The target is a DUF1573 domain-containing protein from Flavobacterium: MNFAQSGAKIEFLNKDNTIDFGTIFKEKDSGIRFFEFRNTGDLPLIISNVQSTCSCMVFSKPTEPILPGKTGKIEVKYNLTQGTIRKTITVESNAINYDNGKIPLKVKGEVIK

The starting design is a 79-residue minibinder: DRERAEEHLRAAFKALKKSGSESSFKEFFEWLREYLRRLPSRRERIRQRASIYEAFKNVLSPEEFRAFKRMMREVLRAQ

Predicted starting complex, target first:
């Protein structure tokens, strides 16, 4: 019997757990993107926190449980400043397929005037 | 295991109580019914039900817990 496999599990649909803004113009882009994910486990998934080390991003996360097989999304609003986007986001959850339920995500791109 | 399942279910209900809609509660209880129905034995179903009741008793008012118990009886009877 494999008890270690029962629980909430998270799989992000974004390639390489990354949002790639590409090359964008500050005045023509909202700065808003989404990390989309699915609960691939057999118990409800809770997203408890989403954070980064900089104040350059604002997040919106689901506040309700994501039931097995269901999807959810995390909104990222990046404060567009000219230059390179290269940041790491940490998602905190009760998922069992990541160490301590913490998922590293990446945001990359380039903002031009 | 049973301890992990209890922790996940407690956290889910707490999140629903804080910010859940009526439809979210309905969806959760429908899923819970199916989850309990899939457990491999009658003994495990009884044990898991007791664990769920205890988890919710610790986060609900007496009135809310009575309503929860009524709902759980209806869910289990429909099996």
């Amino acid at each position: 019997m494999n008890f270690a496999q029962s629980g909430a599990k998270i799989e992000f649909l974004n390639k390489d757990n990354t949002i790639d803004f590409g090359t964008i113009f500050k005045e023509k882009d909202s700065g808003i993107r989404f990390f989309e994910f699915r609960n691939t486990g057999d118990l409800p998934l809770i997203i408890s926190n989403v954070q980064s080390t900089c104040s350059c991003m604002v997040f919106s996360k689901p506040t309700e449980p994501i039931l097995p097989g269901k999807t959810g999304k995390i909104e990222v609003k990046y404060n567009l400043t000219q230059g390179t986007i290269r940041k790491t986001i940490t998602v905190e959850s009760n998922a069992i397929n990541y160490d301590n339920g913490k998922i590293p995500l990446k945001v990359k791109g380039e903002v031009i005037k | 295991d049973r301890e992990r399942a209890e922790e996940h279910l407690r956290a889910a209900f707490k999140a629903l109580k804080k910010s859940g809609s009526e439809s979210s509660f309905k969806e959760f209880f429908e899923w819970l019914r199916e989850y309990l129905r899939r457990l491999p034995s009658r003994r495990e179903r009884i044990r898991q039900r007791a664990s769920i009741y205890e988890a919710f008793k610790n986060v609900l008012s007496p009135e809310e817990f009575r309503a929860f118990k009524r709902m759980m009886r209806e869910v289990l009877r429909a099996q």

All structures and outcomes here are computed predictions, not measurements.

## Mutant 1

Would I regret ordering H8V/A15L/S19H/S51A?

No, predicted binding improves, and this mutant becomes the parent. On binder helix 1, V8 gives up histidine's hydrogen bonds to the backbone of target A8 and N94 and rests against target L43 and P44. L15 keeps target P65 and also reaches I46, while H19 replaces hydrogen bonds to target T63 with packing. Position 51 stays off the interface. Better nonpolar coverage may outweigh the lost bonds, though no mutation is tested alone.

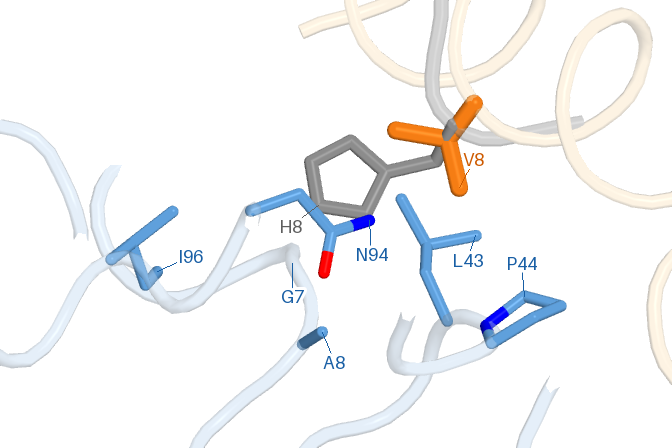
H8V near target G7, A8, L43, P44 and N94, with the old side chain gray, the new one orange and target residues blue. Throughout, dashed lines are the polar contacts of just the one model drawn; a bond that most other predictions lack is treated as absent in the text.

## Mutant 2

Should D1S/L39A/Q48L bind worse than the parent?

Yes, far worse by prediction, so the parent stays. None of the three original residues holds a steady target contact. L48, on helix 3, now meets target P44, and the binder docks differently. The added leucine may favor a competing, poorer arrangement.

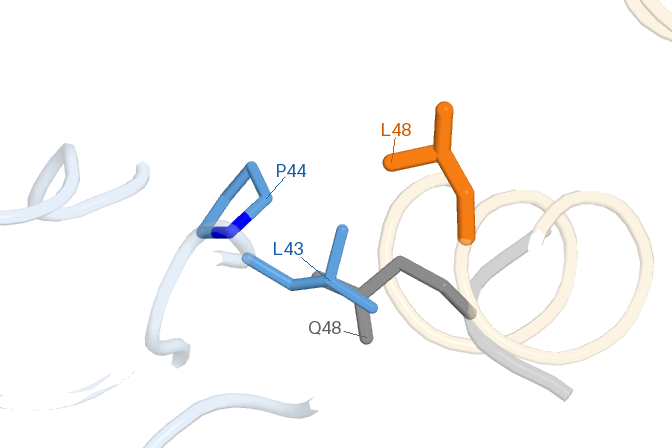
Q48L near target L43 and P44, with the old binder laid onto the new pose.

## Mutant 3

What does L9K/S24G/Y35L do to the interaction?

It greatly loosens the predicted interaction. In the parent, L9 lies against target P44, S24 hydrogen-bonds to target E64, and Y35 covers target L43. The mutant cannot be placed reliably, perhaps because it puts a charge on a nonpolar patch while removing both a bonding hydroxyl and an aromatic ring.

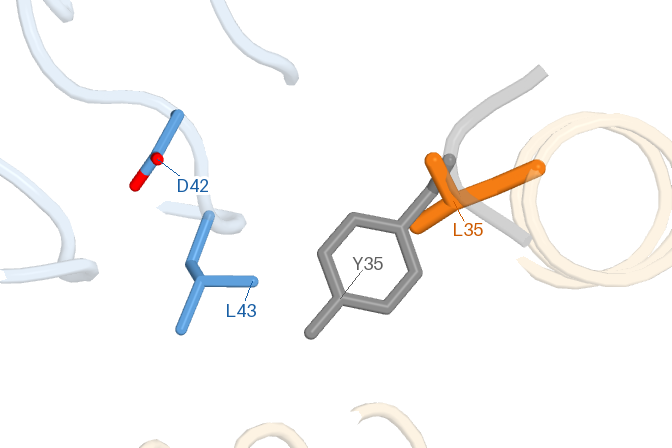
Y35L beside target D42 and L43.

## Mutant 4

Is A5I/V8L/F28W an order I'd regret?

Probably; predicted binding gets much worse, and no dependable pose emerges. The parent's A5 and V8 sit against target L43, with V8 also on P44, while F28 grazes target P44 and L67. All three replacements remain hydrophobic but are larger, so crowding is a plausible cause.

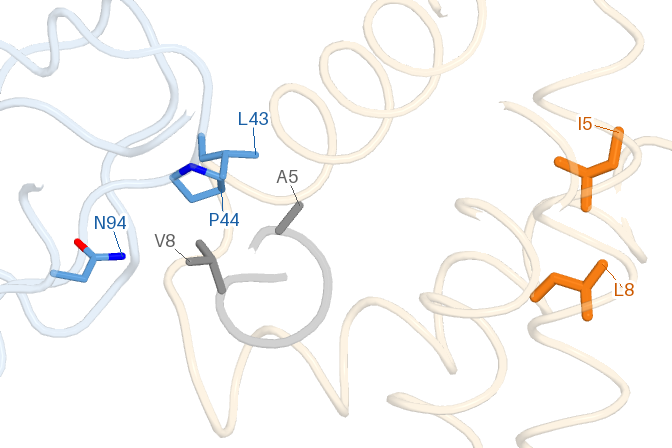
V8L and A5I near target L43, P44 and N94, with the mutant laid onto the parent's pose.

## Mutant 5

Should we expect weaker binding from L16R/S24T/E27D?

Yes, it is predicted to be far weaker, with an uncertain pose. Arginine brings a charge where L16 covers target P65. Threonine adds a branch where S24 bonds to target E64. Aspartate shortens E27, which lies against target L67 and forms a salt bridge with target K70. Any of these could contribute.

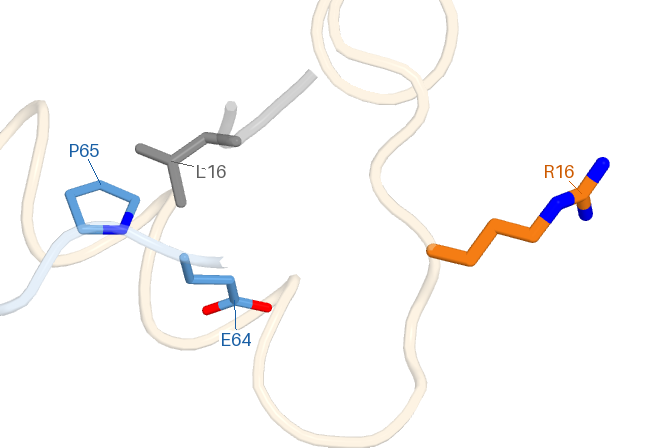
L16R near target E64 and P65, with the mutant laid onto the parent's pose.

## Mutant 6

How does D1N/R4G/L16Q/H19L affect the interaction?

The modelled interaction loosens sharply, and the binder's placement is unresolved. D1 has no steady contact in the parent, but R4 hydrogen-bonds to the backbone of target S6, L16 covers target P65, and H19 leans on target T63. Polar glutamine, like arginine, may suit the proline ring poorly, although other mutations accompany both.

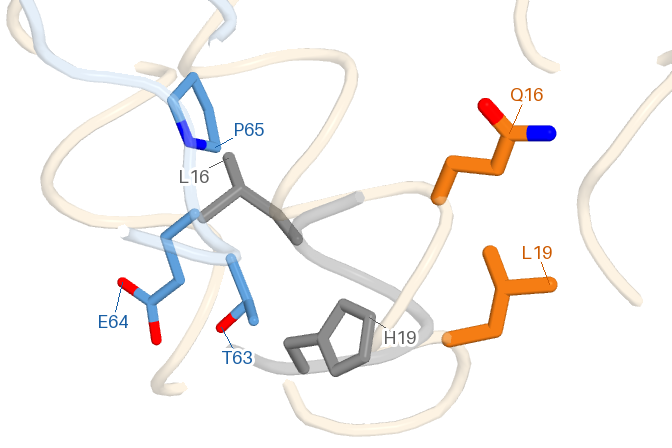
L16Q and H19L near target T63, E64 and P65, with the mutant laid onto the parent's pose.

## Mutant 7

Would I be sorry to have ordered D1S/E44A/N58E?

No, it improves predicted binding and becomes the new parent. None of these positions touches the target steadily, before or after, and binder R4 loses its hydrogen bond to target S6. The contacts do not explain the gain.

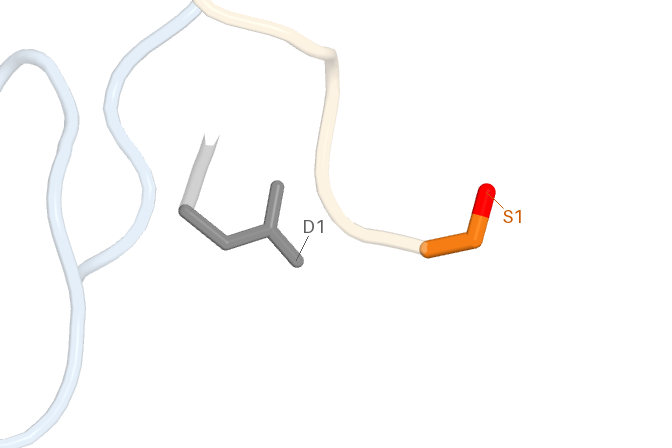
D1S, with the old binder laid onto the new pose and no target residue close enough to draw.

## Mutant 8

Is R2H/L9F/A11Y likely to bind worse than the parent?

Yes, the prediction is much worse. H2 loses arginine's contact with target Q5, position 9 moves from target P44 to L43, and Y11 settles against target I46, which alanine only brushes. Two new aromatic rings on helix 1 may fit awkwardly despite making contacts.

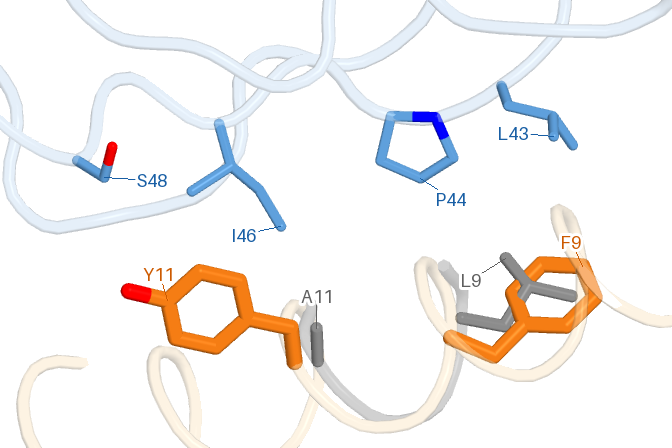
L9F and A11Y beside target L43, P44, I46 and S48.

## Mutant 9

What happens to the interaction with L9I/A11E/M71R?

It tightens in the prediction, and all three mutations carry forward. I9 trades target P44 for L43, E11 only skims target I46 as alanine does, and position 71 stays off the interface. Binder E27 loses its packing against target L67 and its salt bridge to K70. Since F9 also reaches target L43, that switch alone is no explanation; isoleucine's more compact shape may help.

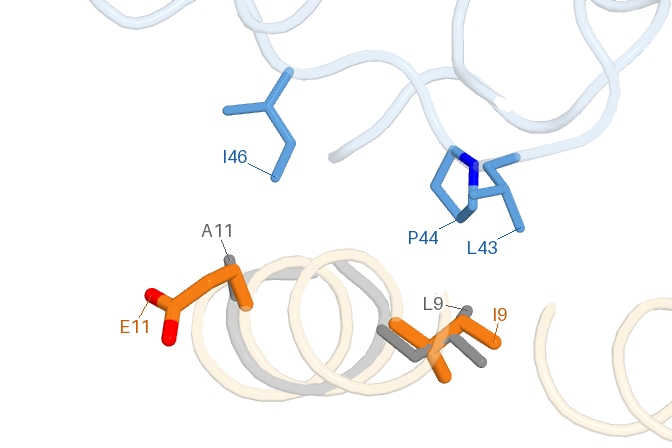
L9I and A11E beside target L43, P44 and I46.

## Mutant 10

Would I regret choosing A5V/E11K/S24A/Y35L?

Probably; computed binding is far worse. The binder adopts another pose, in which V5 and L35 leave target L43 and K11 meets it instead. A24 lacks the hydroxyl that bonds to target E64. Losing that bond and the tyrosine ring may unseat helix 2, as in mutant 3, which also removes both.

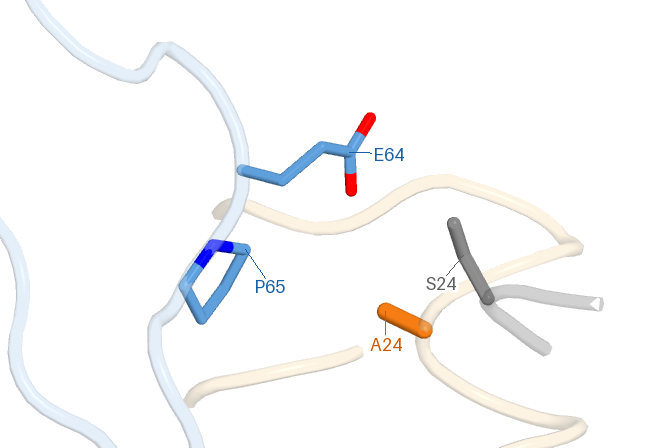
S24A beside target E64 and P65.

## Mutant 11

Should E3K/L15Q/E27Y/Y35S fall behind the parent?

Yes, far behind in predicted binding, and without a trustworthy pose. The parent's E3 and E27 make only glancing contacts, whereas L15 covers target I46 and P65 and Y35 covers target L43. Polar glutamine and small serine probably serve these nonpolar surfaces less well.

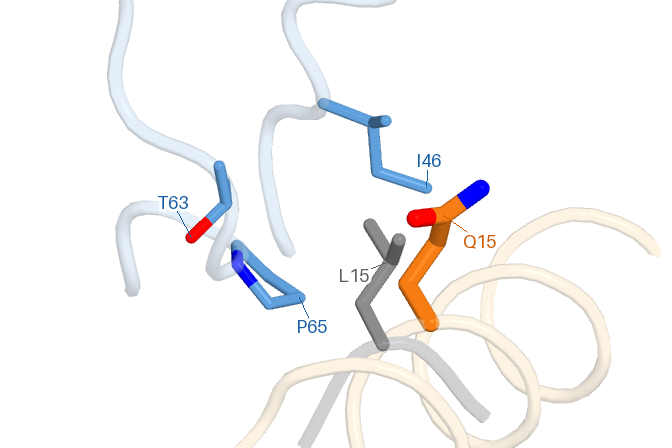
L15Q beside target I46, T63 and P65.

## Mutant 12

What does E3K/V8L/L16R/S24A do to the binder's hold?

It greatly weakens the predicted hold and leaves the pose in doubt. E3 only brushes target N94 in the parent, but V8 meets target L43, L16 lies over target E64 and P65, and S24 bonds to that same glutamate. Extra bulk, a new charge and a missing hydroxyl are all suspects, and each appears in an earlier setback.

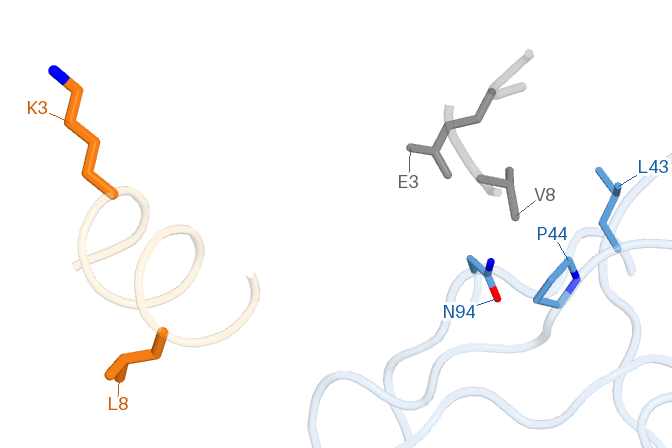
V8L and E3K near target L43, P44 and N94, with the mutant laid onto the parent's pose.

## Mutant 13

Is A5D/G20A/E27P something I'd regret ordering?

Probably; expected binding drops steeply. D5 keeps target L43 and adds a hydrogen bond to target S6, but binder L16 loses its packing against target E64. Positions 20 and 27 remain marginal contacts. Proline may distort helix 2, alanine may strain the glycine's loop, or aspartate may be costly beside a leucine.

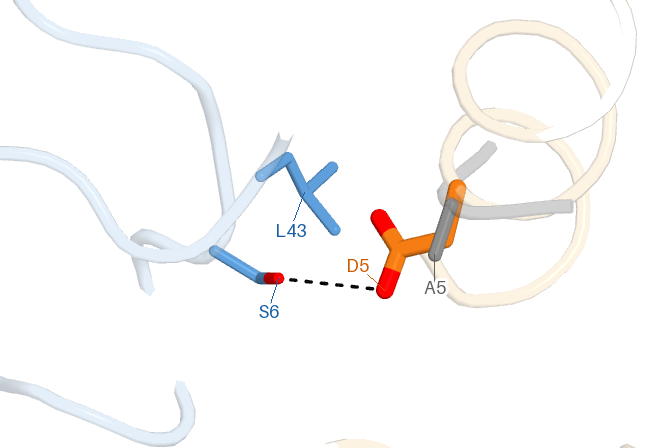
A5D beside target S6 and L43.

## Mutant 14

Would E11L/G20L/E27Q be expected to bind less well?

Yes, much less well in the model. The pose shifts: L20 meets target F3, whereas G20 sits near target E64. L11 has no steady contact, Q27 grazes target Q5 instead of L67, and binder H19 comes off target T63. The loop may need glycine's backbone freedom, though both mutants that replace it also alter position 27.

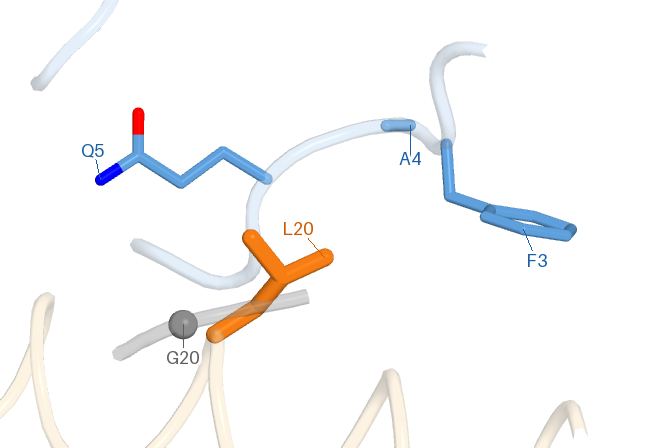
G20L near target F3, A4 and Q5, with the old binder laid onto the new pose.

## Mutant 15

How does the interaction respond to A5I/S21A/F28W?

It is predicted to loosen greatly. I5 reaches target S6 as well as L43, but binder I9 loses its contact with that leucine. Positions 21 and 28 still only skim target E64 and L67, respectively. A larger residue at 5 may displace I9, but A5I is never tested apart from F28W.

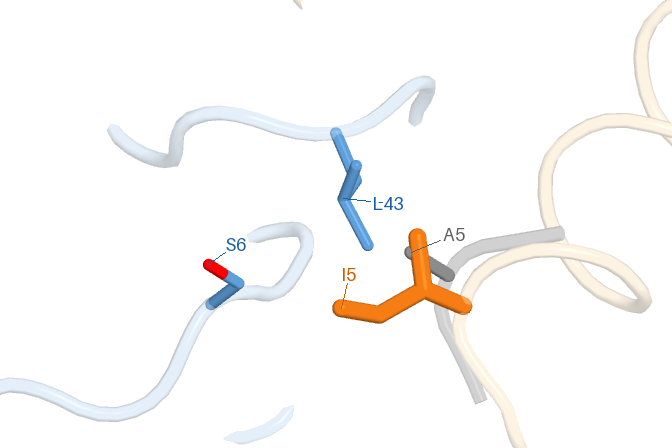
A5I beside target S6 and L43.

## Mutant 16

Might I regret ordering E3D/L16M/F28L?

Probably; predicted binding gets worse. M16 preserves leucine's contacts with target E64 and P65, while D3 and L28 make little or no contact. Elsewhere, binder E11 gains target I46, and binder E27 regains target L67 and the K70 salt bridge. However, binder I9, L15 and W31 lose target L43, P65 and L67, respectively, suggesting that this central packing matters more than the gains at the edge.

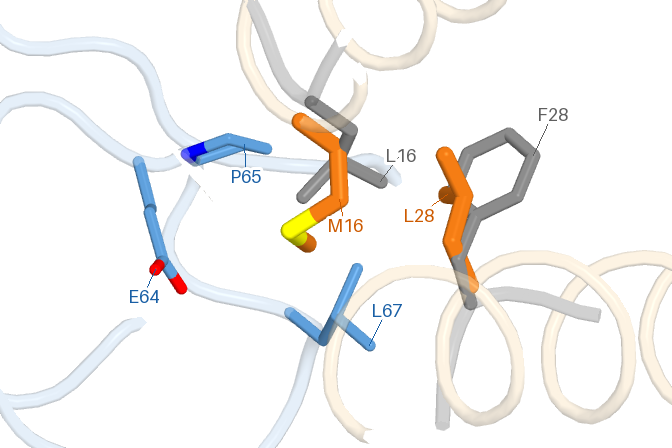
L16M and F28L beside target E64, P65 and L67.

## Mutant 17

Should R2V/I9F/H19M bind more weakly than the parent?

Yes, far more weakly by prediction. Position 2 stays off the target, F9 keeps target L43, and M19 keeps target T63. Binder V8, S21 and E27 even gain contacts with target P44, E64 and L67, respectively. The contacts leave the loss unexplained, though both mutants carrying F9 fare badly.

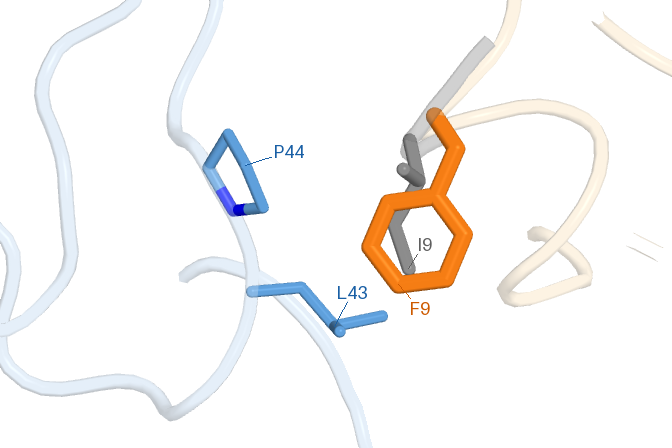
I9F beside target L43 and P44.

## What does this target want from a binder?

The best design is mutant 9, which combines H8V/A15L/S19H/S51A, D1S/E44A/N58E and L9I/A11E/M71R. It has a confidently modelled interface and is predicted to bind far better than the starting design.

Its sequence is: SRERAEEVIREAFKLLKKHGSESSFKEFFEWLREYLRRLPSRRARIRQRAAIYEAFKEVLSPEEFRAFKRRMREVLRAQ

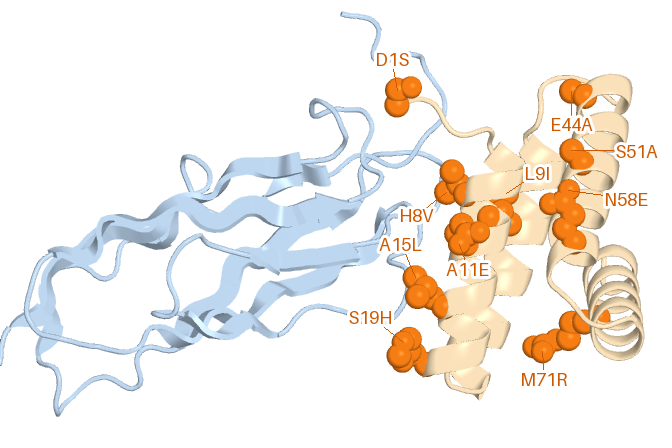
The final complex, with the target pale blue, the binder pale orange and side chains that differ from the start as orange spheres.

The predictions favor closely fitted nonpolar packing over the target's loops. On binder helix 1, compact A5, V8 and I9 gather around target L43, and small A12 rests on target P44 and P65. Leucines at 15 and 16 cover target I46, E64 and P65, while H19 meets target T63. On helix 2, S24 supplies a hydroxyl for target E64, aromatic W31 spans target L43, P44, L67 and P68, and Y35 adds a ring against target L43. Binder A12 and W31 are never mutated, so their importance is inferred from contacts alone.

The predictions disfavor extra bulk at binder positions 5 and 8, phenylalanine or lysine at 9, polar or charged replacements at 15 and 16, and the loss of G20, S24 or Y35. Every mutant combines several mutations, so these preferences are inferences. An added hydrogen bond or salt bridge is not enough to improve predicted binding in the mutants that also lose packing on these loops.